A glutamate on a helix, with valine, alanine and phenylalanine close by, gave this site a negative charge beside a hydrophobic patch. The target was a BrnT family toxin from Pseudomonadota, and the binder was a nanobody, numbered here sequentially rather than by an antibody scheme. All structures and outcomes came from computation, and none was measured.

Target sequence: MELEYDPNKRDKTLTERGLDFARAVEVFAGHHFTLEDTREEYVESRYITVGTLDGRMIVMVWTPRGEARRIISMRKANDREQARYAHRLG

Starting nanobody: QVKLEESGGGLVQAGGSLRLSCAASGRTDSISLMGWFRQTPGKERELVAAIAWNEPFTHYADSVKGRFTISRDNAKSTVYLQMNSLKPEDTAVYYCAALLPGAPGYYWGPGTQVTVSS

Backbone model:
């Protein structure tokens, strides 16, 4: 199973947020949890994974692509999310 | 602590193959990910390939996709990098790296030189 992503969106997110989609493998390999994203009726299934990168809580949205996971977005968790989810990451 | 020991580097002609190995010792029960980085003089280390230790995830740099294959043997705490169709631009010091949850960064091996002659 591999990662996929739009290279332009990866570069933009890295420049604007300091987060590299390529490092999602570290998030999935570490302590994390995943929720199905049911906020809307998406054409394809979407999932929200909360984990860590460099000790910081990270929120990723992704969708399955055959044998890969396509990263849609990556951002730092806000204060409310950190308070709500800290205990679920250990 | 985790200690990493690389082997398998050397000199090879363009189009050739090499297989790198990295054995981990010490606190290996907590490893979450292992991988390979490479570095040329004057540049930052760049990720080559990574493999999750307890899940079926791999990731490759675009420059090596289809040519390099990462694999692991959990019983031996060892990761391998099969490098095929080598190019002169693959010449670098290759570093094994391991990530443990909660660590401030990667644990690094001492590195092994790979030189691809034209």
């Amino acid at each position: 199973m591999e990662l996929e992503y739009d290279p332009n969106k990866r570069d933009k997110t890295l420049t604007e947020r300091g987060l590299d989609f390529a490092r999602a493998v570290e998030v999935f390999a570490g302590h994390h949890f995943t929720l199905e994203d049911t906020r809307e009726e998406y054409v394809e299934s979407r999932y929200i994974t909360v984990g860590t990168l460099d000790g910081r809580m990270i929120v990723m949205v992704w969708t399955p692509r055959g044998e890969a996971r396509r990263i849609i977005s990556m951002r730092k968790a806000n204060d409310r999310e950190q308070a709500r989810y800290a205990h679920r990451l250990g | 602590q985790v200690k990493l020991e690389e082997s398998g580097g050397g000199l090879v002609q363009a189009g050739g193959s090499l297989r790198l190995s990295c054995a981990a010792s010490g606190r290996t029960d907590s490893i979450s990910l292992m991988g390979w980085f490479r570095q040329t003089p004057g540049k930052e280390r760049e990720l080559v390939a990574a493999i999750a230790w307890n899940e079926p995830f791999t990731h490759y740099a675009d420059s090596v996709k289809g040519r390099f294959t990462i694999s692991r043997d959990n019983a031996k705490s060892t990761v391998y990098l099969q490098m095929n169709s080598l190019k002169p631009e693959d010449t670098a010091v290759y570093y094994c790296a391991a990530l443990l949850p909660g660590a401030p960064g990667y644990y690094w091996g001492p590195g092994t030189q790979v030189t691809v002659s034209s």

In the starting model, the binder's CDR1 residues Ser32 and Leu33 lay against the target helix carrying Val25, Glu26, Phe28 and Ala29. CDR2 met this helix and hydrogen-bonded to the backbone of the target's Met1, while CDR3 reached Glu26 and His31. Every edit was made in the nanobody and compared with the working design, the best one so far.

Mutant 1 changed phenylalanine 57 to tryptophan, and the modelled interface deteriorated. Phe57, in CDR2, had rested against the target's Met1, Phe28 and Arg69. No reliable pose emerged with tryptophan, whose larger ring may not have fitted among them.

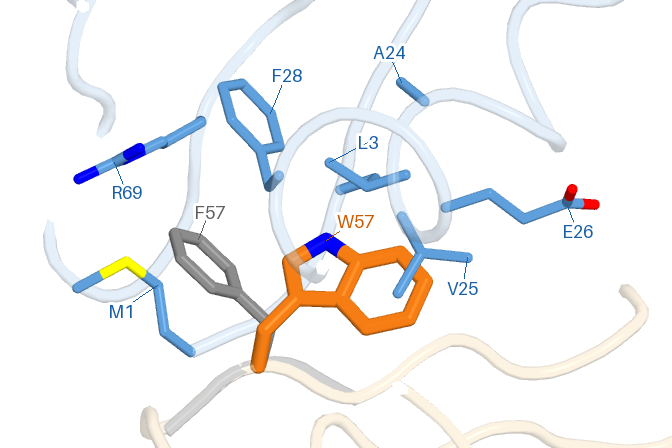
Phenylalanine 57 to tryptophan, overlaid on the earlier pose near target Met1, Phe28 and Arg69, with the old side chain gray, the new one orange and target residues blue. In every panel, a dashed line is a polar contact in that particular model; the discussion ignores those that don't recur across predictions.

In mutant 2, leucine 99 to arginine worsened the modelled interface. This CDR3 leucine had touched the target's Glu26. Arginine could in principle pair with that carboxylate, but the complex could not be placed with confidence, so no contacts explained the result.

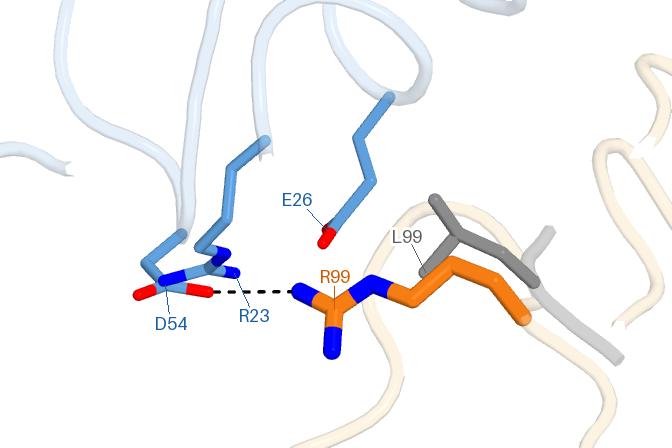
Leucine 99 to arginine, with target Arg23, Glu26 and Asp54.

Serine 32 to threonine, mutant 3, left the modelled interface about level. Serine had touched the target's Ala29, whereas threonine touched neighbouring Gly30. A small hydroxyl side chain apparently served either way, and the edit was not kept.

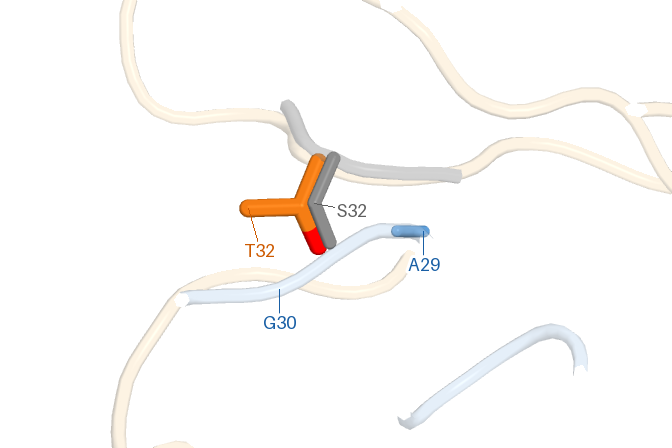
Serine 32 to threonine, beside target Ala29 and Gly30.

With phenylalanine 57 to asparagine in mutant 4, the modelled interface deteriorated. The pose became uncertain, perhaps because a short polar amide was a poor partner for the target's nonpolar Met1 and Phe28.

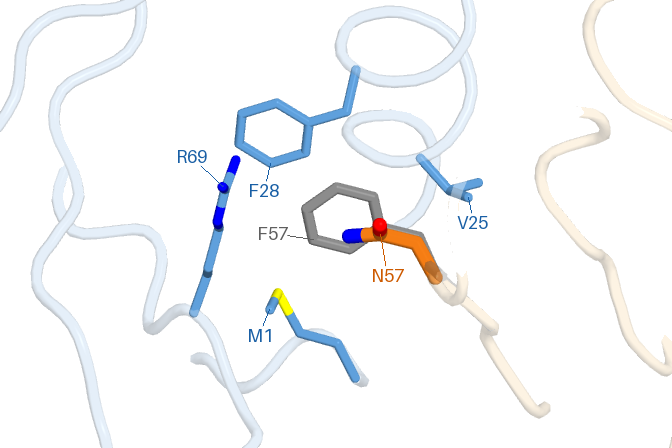
Phenylalanine 57 to asparagine, overlaid on the earlier pose near target Met1, Phe28 and Arg69.

Mutant 5, leucine 99 to glycine, also gave a poorer modelled interface. No dependable pose was found. Glycine removed the side chain that had met the target's Glu26 and may have loosened CDR3.

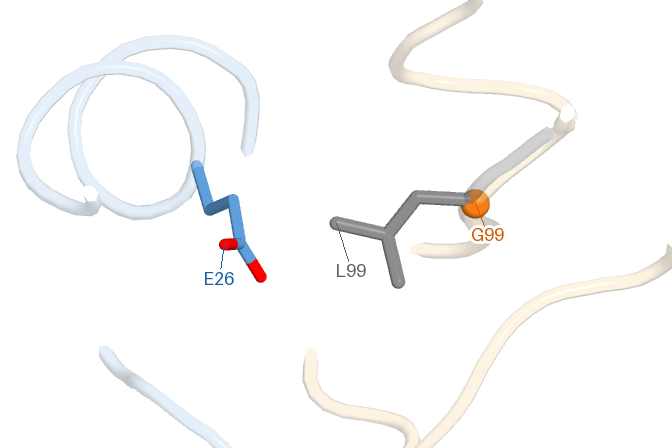
Leucine 99 to glycine, opposite target Glu26.

Mutant 6 changed alanine 52 to leucine, and the modelled interface improved. From CDR2, alanine had reached only the target's Ala29, but leucine also reached Val25 and Phe28, probably filling spare room over the hydrophobic patch. Elsewhere, the binder's Ser32 gained a hydrogen bond to the Ala29 backbone, Ala50 met Val25, His59 traded Val25 for Leu3, and Leu33 left Glu26. This became the working design.

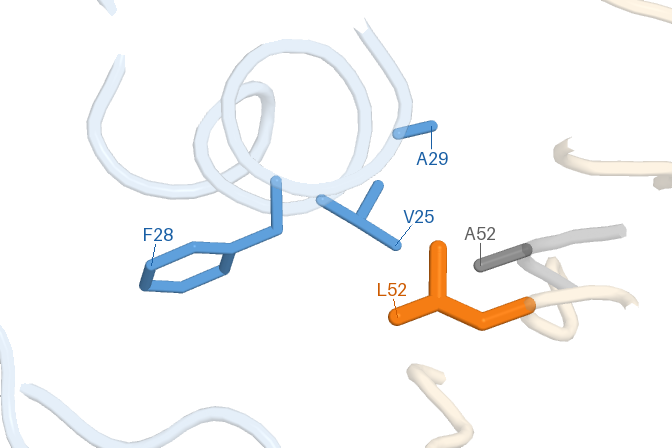
Alanine 52 to leucine, with target Val25, Phe28 and Ala29.

After leucine 33 to phenylalanine in mutant 7, the modelled interface deteriorated sharply. Leu33 had lain against the target's Val25 and Ala29. With no trustworthy pose to inspect, crowding of the helix by the rigid ring remained a guess.

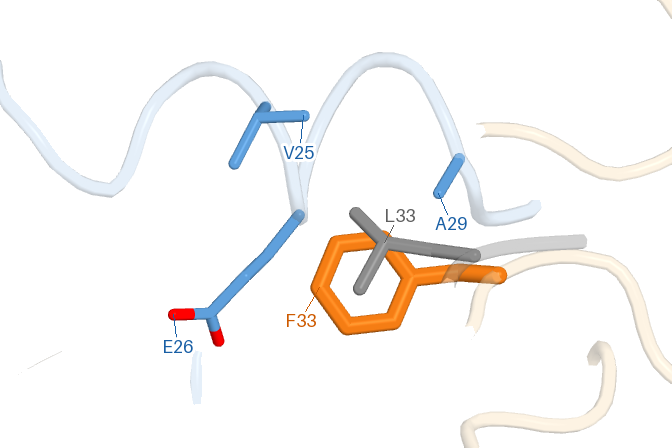
Leucine 33 to phenylalanine, near target Val25, Glu26 and Ala29.

Leucine 52 to proline made the modelled interface of mutant 8 far worse. Its pose was unresolved. Proline lacked leucine's reach toward the target's Val25, Phe28 and Ala29, and its ring may have distorted the CDR2 backbone.

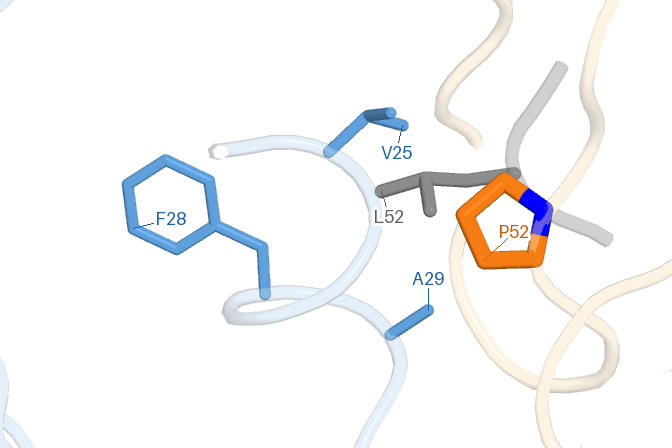
Leucine 52 to proline, near target Val25, Phe28 and Ala29.

Mutant 9 combined leucine 99 to arginine with proline 101 to leucine, and the modelled interface improved. Arg99 kept the contact with the target's Glu26 and added a salt bridge. Leu101, also in CDR3, covered the target loop at Gly30 and His31, where proline had met only His31. The binder's Leu33 lost Val25. The same arginine had fared poorly in mutant 2, so its value seemed to depend on Leu52, Leu101 or both. This comparison could not divide the credit, and both edits entered the working design.

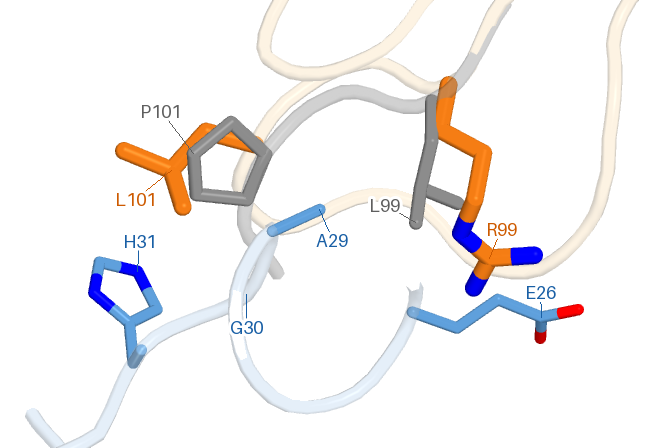
Leucine 99 to arginine and proline 101 to leucine, with target Glu26, Gly30 and His31.

Mutant 10 paired leucine 52 to phenylalanine with tyrosine 106 to asparagine, and the modelled interface deteriorated greatly. Phe52 kept the target's Val25 and Ala29 but exchanged Phe28 for Met1. In CDR3, Asn106 still hydrogen-bonded to Glu26, without the packing that tyrosine had supplied. The nanobody shifted, gaining contacts through Leu33 and Phe37 but losing Ala50's contact with Val25, Pro56's backbone hydrogen bond to Met1 and a salt bridge from its Glu55 to the target's Arg69. Either edit could have been responsible.

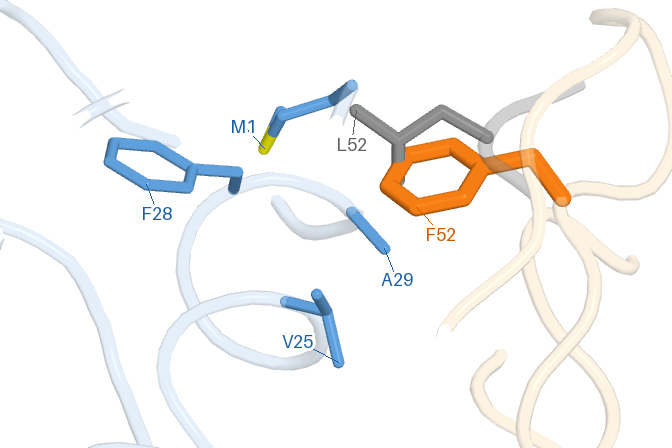
Leucine 52 to phenylalanine, with target Met1, Val25, Phe28 and Ala29.

For mutant 11, alanine 50 to phenylalanine, the modelled interface was much poorer. This CDR2 alanine already touched the target's Val25, so there was probably little room for a ring. No credible pose remained.

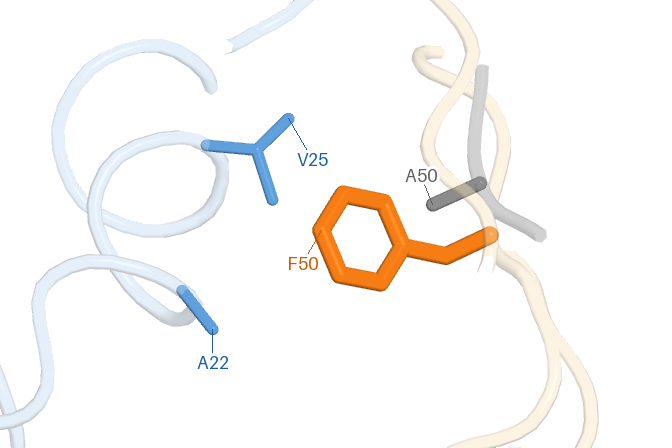
Alanine 50 to phenylalanine, near target Ala22 and Val25.

Serine 32 to methionine and proline 56 to isoleucine came together in mutant 12, whose modelled interface deteriorated severely. The binder could not be confidently placed. Methionine lacked the hydroxyl that could bond to the target's Ala29 backbone, and replacing proline may have relaxed the part of CDR2 bonded to Met1. The two effects could not be separated.

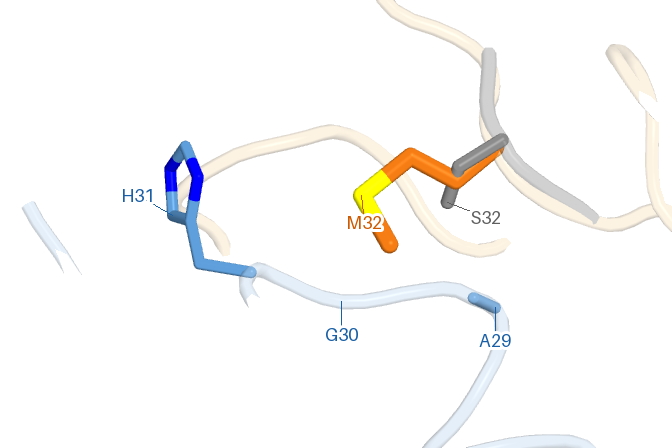
Serine 32 to methionine, overlaid on the earlier pose near target Ala29, Gly30 and His31.

In mutant 13, phenylalanine 57 to leucine improved the modelled interface. By then Phe57 touched the target's Met1, Glu2, Leu3, Val25, Phe28 and Arg69, and leucine kept all but Val25. The binder's Leu33 regained Val25 as Ala50 and Leu52 lost it, and Pro56 lost its backbone bond to Met1. These contacts did not explain the gain. Given the earlier tryptophan and asparagine results, a compact hydrophobic side chain may simply have fitted best. The working design took up Leu57.

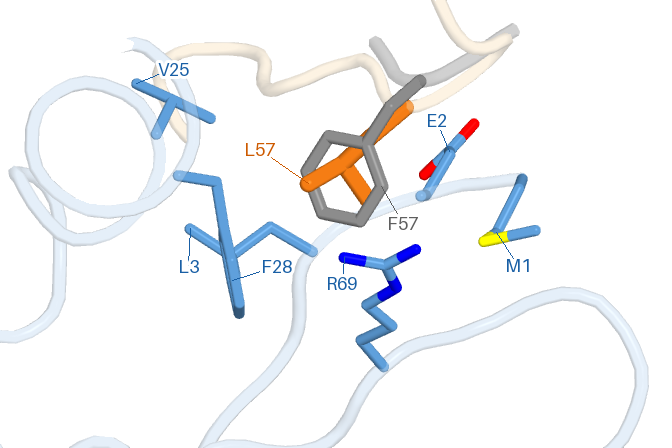
Phenylalanine 57 to leucine, among target Met1, Glu2, Leu3, Val25, Phe28 and Arg69.

Mutant 14 carried serine 32 to isoleucine and arginine 99 to asparagine, and the modelled interface deteriorated steeply. No reliable pose was obtained. The edits removed both the hydroxyl near the target's Ala29 and the positive charge facing Glu26, and either loss may have mattered.

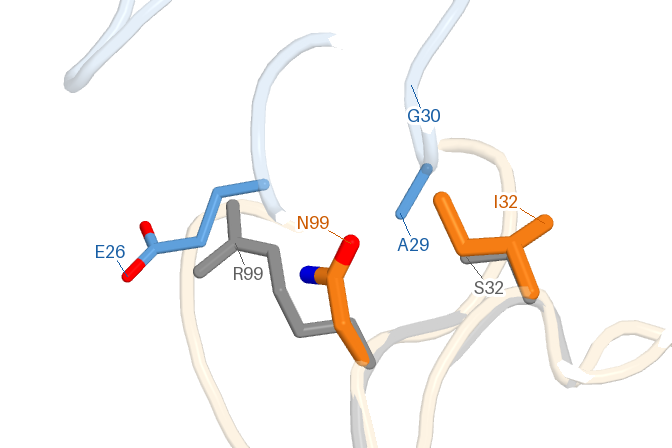
Serine 32 to isoleucine and arginine 99 to asparagine, overlaid on the earlier pose near target Glu26, Ala29 and Gly30.

Leucine 57 to glycine plus arginine 99 to valine left mutant 15 with a far poorer modelled interface. The pose was again uncertain. Glycine presumably left a gap between the target's first strand and Phe28, and valine could not form a salt bridge with Glu26, but neither edit was tested alone.

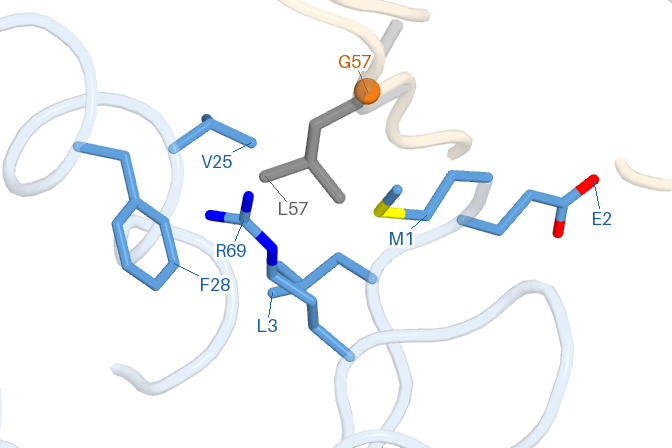
Leucine 57 to glycine, overlaid on the earlier pose near target Met1, Leu3, Phe28 and Arg69.

In mutant 16, arginine 99 to asparagine and glycine 102 to glutamine greatly worsened the modelled interface. Glycine, in CDR3, had only grazed the target's His31, whereas Gln102 lay against it and formed a hydrogen bond. Asn99, however, hardly reached Glu26, and the salt bridge was gone. That loss may have outweighed the new bond, though replacing a flexible glycine could also have had a cost.

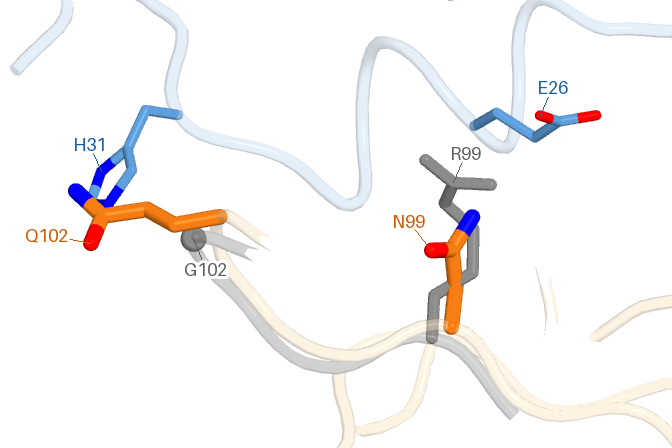
Arginine 99 to asparagine and glycine 102 to glutamine, with target Glu26 and His31.

Mutant 17 returned arginine 99 to leucine, and the modelled interface deteriorated. Leucine still touched the target's Glu26 but made no salt bridge. This single edit showed that arginine helped in this background, probably through its charge.

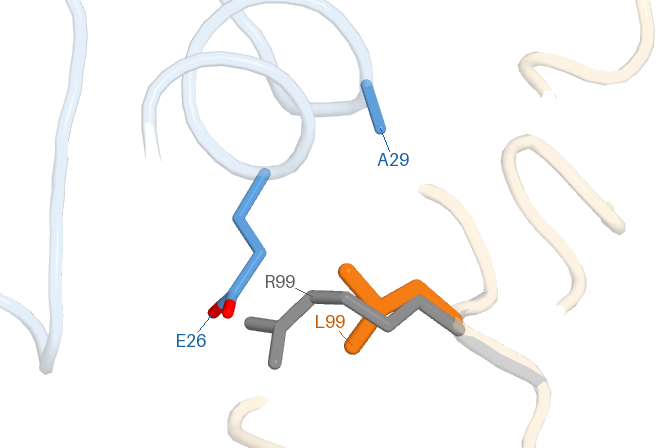
Arginine 99 to leucine, near target Glu26 and Ala29.

The best design overall was mutant 13, carrying alanine 52 to leucine, phenylalanine 57 to leucine, leucine 99 to arginine and proline 101 to leucine. Its interface was confidently modelled and predicted to be far better than the starting one.

Final nanobody: QVKLEESGGGLVQAGGSLRLSCAASGRTDSISLMGWFRQTPGKERELVAAILWNEPLTHYADSVKGRFTISRDNAKSTVYLQMNSLKPEDTAVYYCAARLLGAPGYYWGPGTQVTVSS

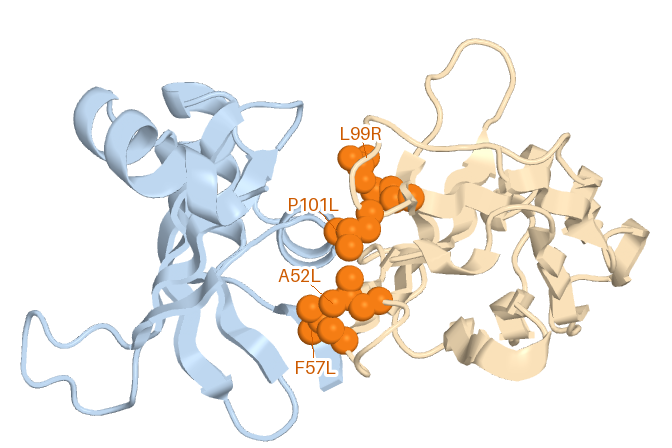
The final complex, with the target pale blue, the binder pale orange and side chains that differ from the start as orange spheres.

For this target, the predictions favored medium-sized aliphatic side chains over the hydrophobic patch: binder Leu33 on Val25 and Ala29, Leu52 on Phe28 and Ala29, and Leu57 between the first strand, Phe28 and Arg69. At the target's Glu26 they favored Arg99, though only alongside the other retained edits, which included Leu101 over Gly30 and His31. Position 32 suited a small hydroxyl side chain near Ala29. The final model also used Tyr106 to hydrogen-bond to Glu26, Glu55 to pair with Arg69, and the Thr58 backbone to bond with Met1 and Leu3, although their separate contributions were not tested. The predictions argued against phenylalanine at 33 or 50, proline at 52, a very bulky or small polar residue at 57, and giving up the charge at 99 once its salt bridge had formed.